Editing a minibinder against a ParB/Sulfiredoxin domain-containing protein

Target sequence: MSITSAAVDLITLINGLKVPVGSLGMTRQSMPQIDDDKLDRFIDELAERQIDMSEETVNVSELRLMQAEINKHKIWALMRVLRSKKGLRPIIITRDDYVLDGSHRMVAKLNKGPRTKIKVIRINMNALALVRMINSDRHSFGVRYRSYSGKELDGEG

Starting binder sequence: MPSPESTRLDELRAELYDFLRANGAGALVEAFEQAAEDDDDEAVDRVFPQMLAFVVIEKARQAQ

Predicted complex (target, then binder):
């Protein structure tokens, strides 16, 4: 296969990666980000507010996205990397099946096999209520938010 | 059961990574995978086209 044909195949297949429909349409800037070193703080804050959480195994195809933006190049990279220790971080979902944390990892799992089962932490609160609560007290939850400068700084793309 | 598309993507990744590593550009592979692990979308979007550009340029150079 010529290099041009292989490159076109790769770009075409990456662009054809499946993304669940019907997201809540949230921008990347509106999504709370939970850094690795803040995960325990985030969980502790939920517990202090008496919000139930459970570890569950779910079919990846049942999950929905909060955010509208999905980076398909990142999904493709994560389809390999999910076997590393970073890929073992649990995906965090809401009572109504929306992914709060781990959207790209969920989509990567979906594209490995839509009948794949994954371990999640389910928070017993609906997505919109949960995001509003987190946004009202970001410091207590230990979350951060992304700036909107990334697209303009992608000098290669 | 993996899809044919997923299998083909795995094959293309292995070919790309093998070529980059064999031709002195393994640092791009490391940067790309580290960016994905760090959830750094800006770096992912920056390094991905660099990997493809290297392959195109180096393949052309080798064909001379």
């Amino acid at each position: 296969m010529s290099i041009t044909s292989a490159a076109v195949d790769l770009i075409t297949l990456i662009n054809g990666l499946k993304v669940p429909v019907g997201s809540l349409g949230m921008t990347r800037q509106s999504m709370p980000q939970i850094d690795d070193d803040k995960l325990d703080r985030f969980i502790d804050e939920l517990a202090e507010r008496q919000i139930d959480m459970s570890e569950e195994t779910v079919n990846v195809s049942e999950l929905r996205l909060m955010q509208a933006e999905i980076n398909k190049h990142k999904i493709w990279a994560l389809m390999r990397v999910l076997r590393s220790k970073k890929g073992l971080r649990p995906i965090i979902i809401t009572r109504d099946d929306y992914v709060l944390d781990g959207s790209h990892r969920m989509v990567a799992k979906l594209n490995k096999g839509p009948r794949t089962k994954i371990k999640v932490i389910r928070i017993n609160m609906n997505a919109l209520a949960l995001v509003r609560m987190i946004n009202s007290d970001r410091h207590s939850f230990g979350v951060r938010y992304r700036s909107y400068s990334g697209k303009e700084l992608d000098g290669e793309g | 059961m993996p899809s044919p598309e997923s299998t083909r993507l795995d094959e293309l990744r292995a070919e790309l990574y093998d070529f980059l590593r064999a031709n002195g550009a393994g640092a791009l592979v490391e940067a790309f995978e580290q960016a994905a692990e760090d959830d750094d979308d800006e770096a992912v979007d920056r390094v991905f086209p660099q990997m493809l550009a290297f392959v195109v340029i180096e393949k052309a150079r080798q064909a001379q």

All structures and binding outcomes here are computed, and none has been tested by experiment.

What happens to affinity when the binder has serine in place of Phe48 and methionine in place of Leu52? Predicted affinity drops sharply, so the starting design remains the incumbent, the best so far. In the third helix, Phe48 rests against the target's Leu10, Ile14, His73 and Trp76, whereas serine reaches only His73. Methionine spreads from Ile11 onto Leu10 and Trp76, but probably cannot replace the ring.

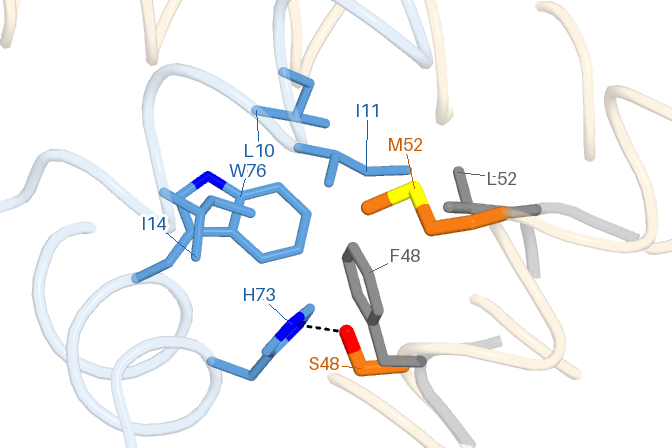
Serine in place of Phe48 and methionine in place of Leu52, with old side chains gray, new ones orange, and target Leu10, Ile11, Ile14, His73 and Trp76 blue. Dashes in these pictures mark polar contacts in a single prediction; some don't hold up in repeat predictions, and the text doesn't count them.

Do aspartate in place of Ala14 and isoleucine in place of Leu16 beat the incumbent's affinity? Yes, the predicted gain is large, and both edits carry forward. Neither first-helix position explains it directly: residue 14 has no lasting contact, and residue 16 still only grazes the target's Leu10 and Trp76. Binder Leu9 does gain contact with target Met79 and a backbone hydrogen bond to Trp76.

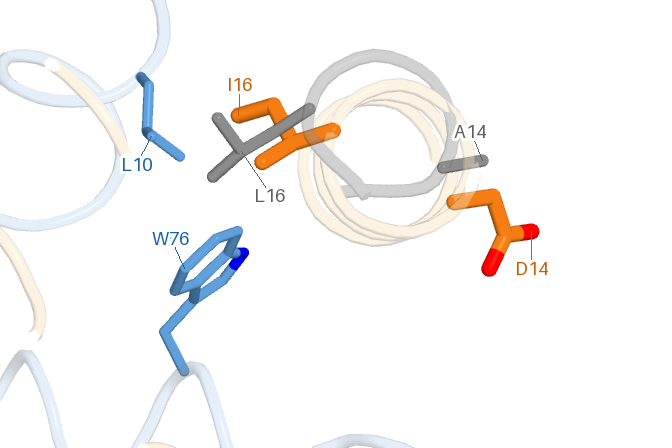
Aspartate in place of Ala14 and isoleucine in place of Leu16, with target Leu10 and Trp76.

Can you tell whether isoleucine in place of Leu9 and phenylalanine in place of Leu12 improve or worsen binding? They greatly worsen modelled binding and are dropped. Isoleucine loses the target's Leu17 and Trp76, while phenylalanine extends from Leu10 to Met1, Ala6, Asp9 and Leu13. Touching more residues need not mean fitting better.

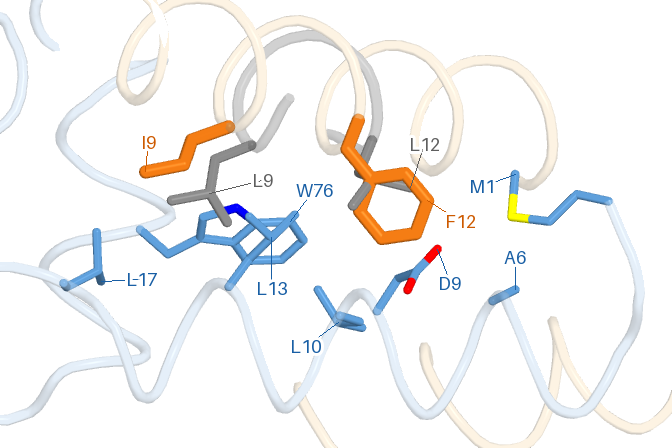
Isoleucine in place of Leu9 and phenylalanine in place of Leu12, with target Leu10, Leu13, Leu17 and Trp76.

Does binding get worse or better with leucine in place of Ile16 and alanine in place of Pro49? Worse, the prediction says, so the incumbent stays. Leucine settles against target Trp76, but binder Leu9 leaves target Met79. Position 49 has no stable contact either way, and the cause is unclear.

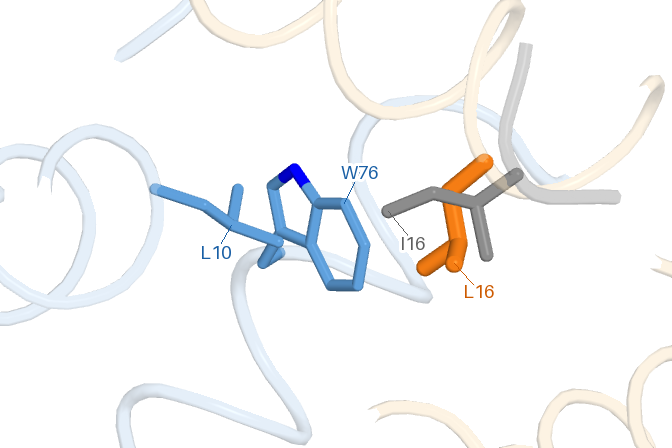
Leucine in place of Ile16, with target Leu10 and Trp76.

How does affinity respond to histidine in place of both Ser6 and Phe32? Predicted affinity falls steeply, and both edits are discarded. Ser6 brushes the target's Met79, Asn111 and Lys112, and Phe32, in the second helix, lies against Trp76 and Ala77. A polar ring may suit that greasy patch poorly, but the variant cannot be placed reliably enough to tell.

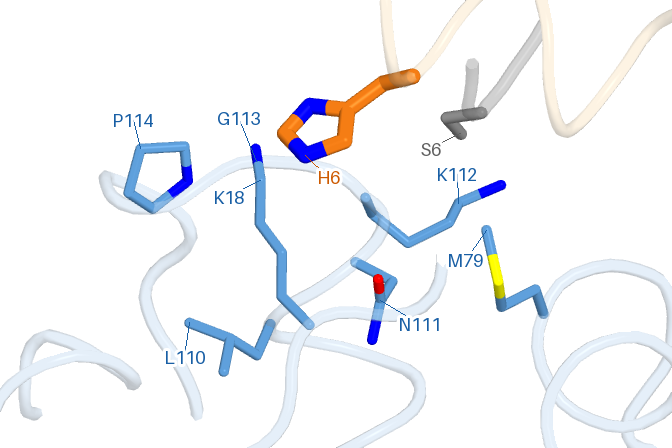
Histidine in place of Ser6, with target Met79, Asn111 and Lys112.

Do alanine in place of Ser3 and threonine in place of Asp39 give better affinity? No, predicted affinity is poorer, and neither is kept. Alanine gains a backbone hydrogen bond to target Lys112. In the loop before the third helix, threonine still touches target Arg146 but loses aspartate's salt bridge to Lys74, a plausible cost.

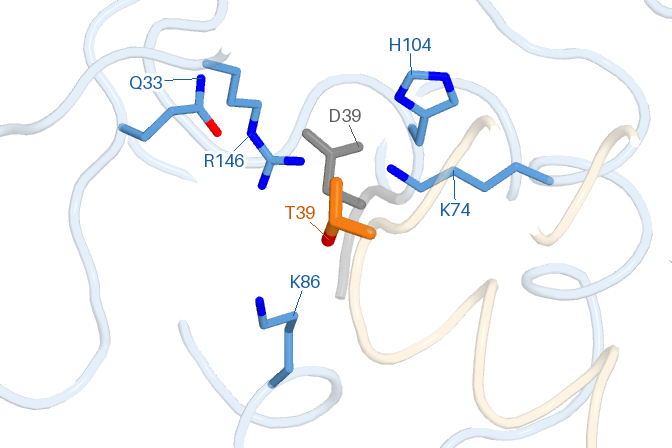
Threonine in place of Asp39, with target Lys74 and Arg146.

Would proline in place of Arg8 and lysine in place of Asp38 help or harm binding? They do great harm in the prediction, leaving the incumbent standing. Residue 8 still meets target Leu13, and residue 38 still skims Arg146. Proline may disturb the first helix, and lysine brings positive charge near that arginine.

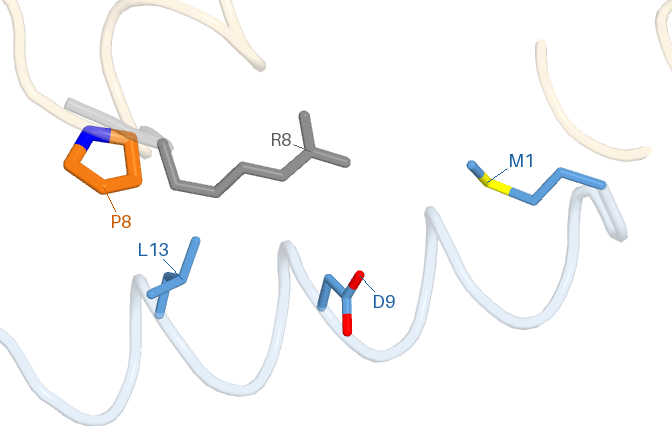
Proline in place of Arg8, with target Met1, Asp9 and Leu13.

Is binding worse or better with threonine in place of Ser3 and isoleucine in place of Glu15? Better, as modelled, and this becomes the incumbent. Threonine makes the backbone hydrogen bond to target Lys112, though alanine did too. Isoleucine lightly touches the target's Met1, Ile3 and Ala6, where glutamate had no steady partner. Binder Leu12 and Ile16 also gain contacts there, suggesting a snugger nonpolar fit.

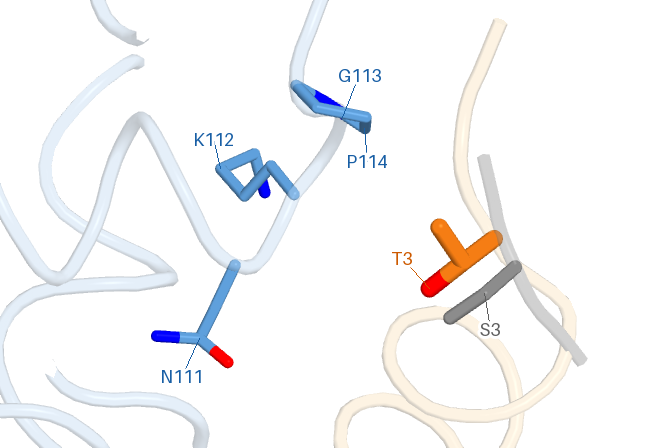
Threonine in place of Ser3, with target Asn111 and Lys112.

What do threonine in place of Ser6 and phenylalanine in place of Leu12 do to affinity? Computed affinity decreases greatly, so both are dropped. Threonine hydrogen-bonds to target Asn111's backbone, and phenylalanine again adds Met1 and Leu13. However, binder Thr3 loses its bond to target Lys112, and binder Arg8 its salt bridge to Asp9. The rigid ring may displace its helix.

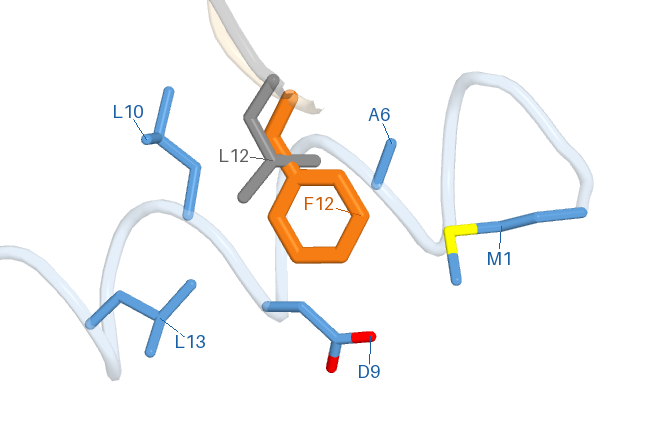
Phenylalanine in place of Leu12, with target Met1, Ala6, Asp9, Leu10 and Leu13.

Can lysine in place of both Arg13 and Glu37 outdo the incumbent's affinity? No, it is predicted to be poorer, and the incumbent holds. Lys13 keeps arginine's contacts with the target's Trp76 and Arg80, setting like charges close together. Lys37 forfeits glutamate's salt bridge to Arg80 and hydrogen bond to Ser84. This basic patch probably disfavors added positive charge.

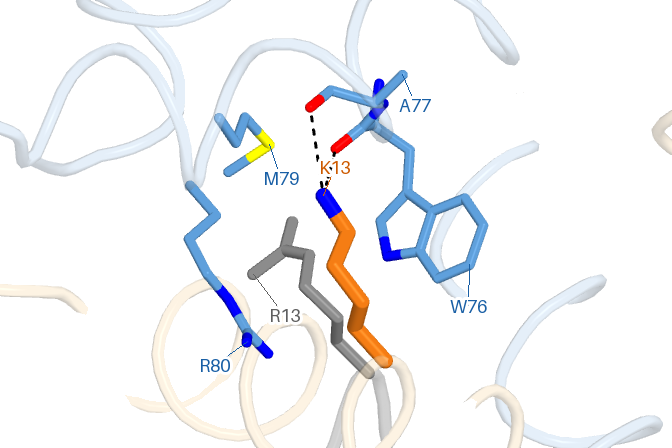
Lysine in place of Arg13, with target Trp76, Ala77 and Arg80.

Can you tell whether glutamine in place of Glu5 and isoleucine in place of Phe32 improve or worsen binding? They worsen predicted binding and are set aside. Glutamine loses a faint contact with target Leu13. Isoleucine hardly reaches Trp76 and Ala77, suggesting that this patch prefers phenylalanine's broad, nonpolar face.

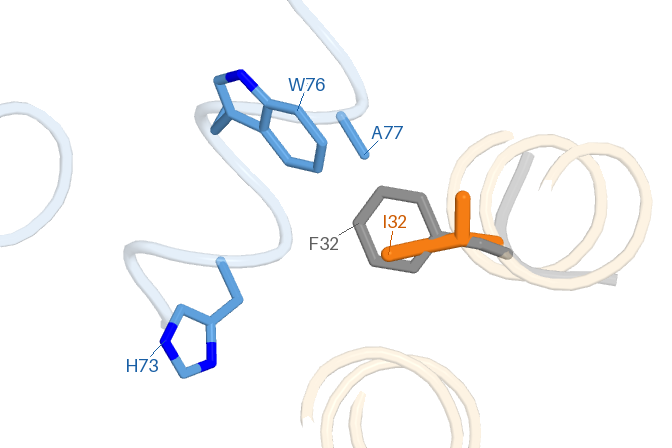
Isoleucine in place of Phe32, with target His73, Trp76 and Ala77.

Does binding get worse or better with leucine in place of both Ile15 and Glu37? Most likely neither, by the prediction, so nothing carries forward. Leu15 makes the same light contacts as isoleucine. Leu37 trades polar bonds with the target's Arg80 and Ser84 for packing against Val81 and Lys86, so that salt bridge looks replaceable.

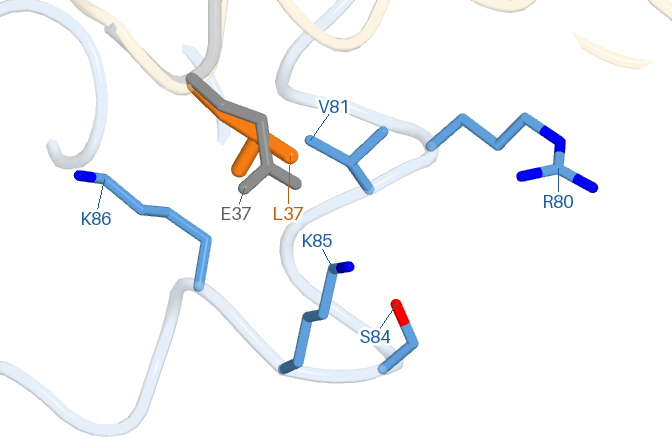
Leucine in place of Glu37, with target Arg80, Val81, Ser84 and Lys86.

What effect do threonine in place of Ile57 and arginine in place of Lys59 have on affinity? None is discernible in the model, and the incumbent stays. Late in the third helix, residue 57 has no lasting target contact, and either long side chain at 59 leans on target Ile3.

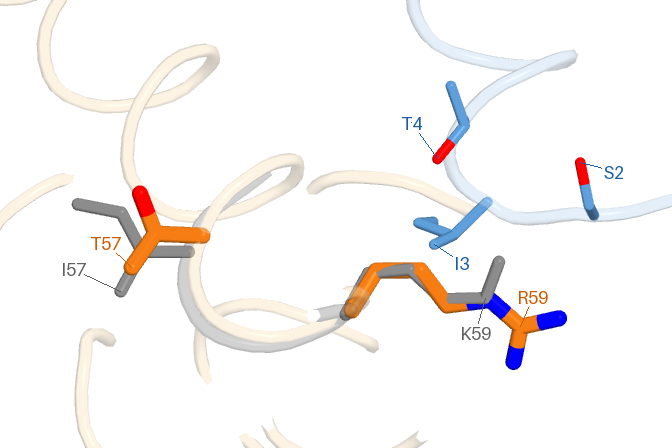
Threonine in place of Ile57 and arginine in place of Lys59, with target Ile3.

Do valine in place of Arg8 and tyrosine in place of Asp39 give better affinity? No, computed affinity is poorer, and both are discarded. Valine keeps target Leu13 but loses Met1 and the salt bridge to Asp9. Tyrosine exchanges the Lys74 salt bridge for contact with Leu78. Either lost charge pair could matter.

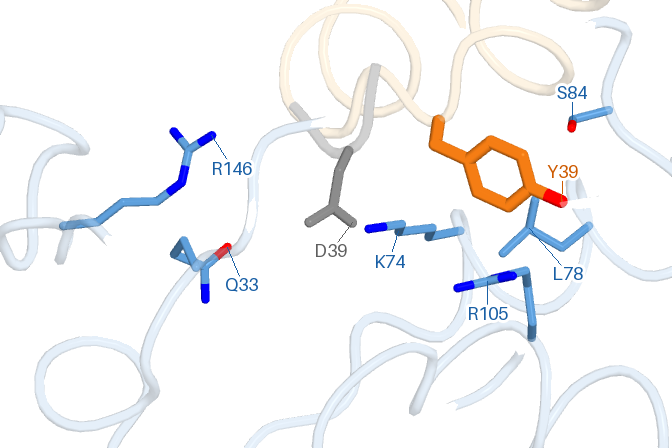
Tyrosine in place of Asp39, with target Lys74, Leu78 and Arg146.

Would glycine in place of Arg13 and lysine in place of Ala43 improve or worsen binding? They improve predicted binding, making a new incumbent. Glycine gives up arginine's hydrogen bond to target Trp76's backbone and only grazes Trp76 and Arg80, while position 43 stays without a steady contact. Binder Asp10 gains a backbone hydrogen bond to Arg80, and Asp14 a salt bridge to it. Removing a long, positive side chain may let these acidic residues approach.

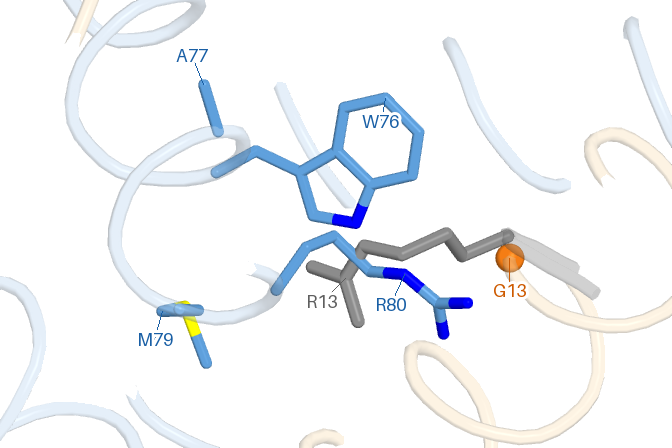
Glycine in place of Arg13, with target Trp76 and Arg80.

Is binding worse or better with lysine in place of Arg8 and methionine in place of Leu12? Modelled binding is about level, so neither is adopted. Lysine keeps target Leu13 without bridging to Asp9. Methionine retains leucine's contacts and adds Met1, perhaps flexing where phenylalanine cannot.

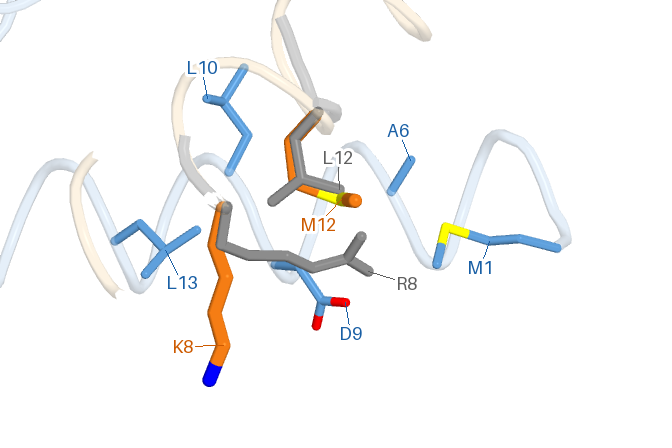
Lysine in place of Arg8 and methionine in place of Leu12, with target Met1, Asp9 and Leu13.

How do leucine in place of Ile16 and arginine in place of Lys59 affect affinity? Predicted affinity hardly moves, and the incumbent remains. Residue 16 shifts from the target's Ile3, Ala6 and Ala7 to Leu10, while residue 59 swaps packing on Ile3 for a hydrogen bond to Thr4. These trades may roughly balance.

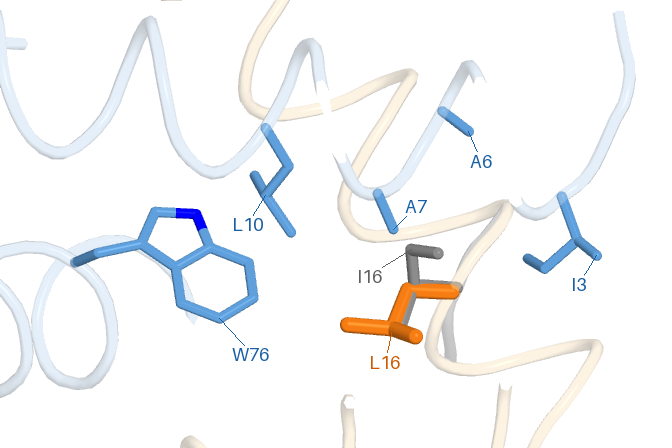
Leucine in place of Ile16, with target Ile3, Ala6, Ala7 and Leu10.

Do lysine in place of Phe19 and glutamine in place of Glu37 beat the incumbent's affinity? No, it is predicted to be about equal, and neither is kept. Lysine rests on target Ile3 as phenylalanine did, presumably through its hydrocarbon stem. Glutamine keeps Val81 but loses glutamate's salt bridge, which in this incumbent is to Lys85.

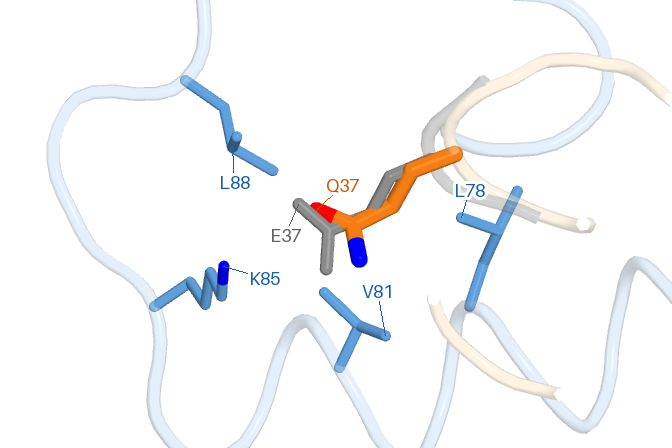
Glutamine in place of Glu37, with target Val81 and Lys85.

The best design overall comes from round fifteen and is predicted to bind far better than the start. It carries Thr3, Gly13, Asp14, Ile15, Ile16 and Lys43.

Final binder sequence: MPTPESTRLDELGDIIYDFLRANGAGALVEAFEQAAEDDDDEKVDRVFPQMLAFVVIEKARQAQ

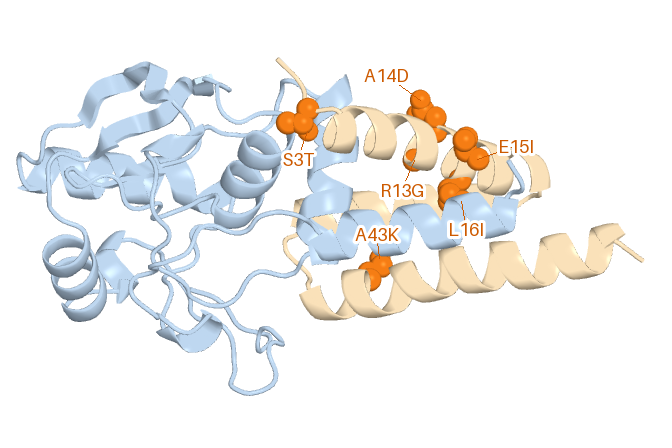
The final complex, with the target pale blue, the binder pale orange and side chains that differ from the start as orange spheres.

Because the edits come in pairs, single-position lessons are inferences. The predictions favor a nonpolar core, with binder Phe48 and Phe32 against target Trp76 and its neighbors, and Leu9, Leu12 and Ile16 along the target's first helix. Around that core they favor acidic side chains facing basic ones: binder Asp10 with target Lys112, Asp14 with Arg80 and Arg83, Asp39 with Lys74 and Arg146, and Asp41 with Arg28 and Lys74. They also favor a long, basic residue at binder position 8, glycine at 13 and an aliphatic residue at 15.

Binder positions 19, 57 and 59 look tolerant, as does 37 for uncharged replacements. The predictions argue against replacing either core phenylalanine, putting phenylalanine at 12 or proline at 8, removing the charge at 39, and crowding target Arg80 with positive side chains.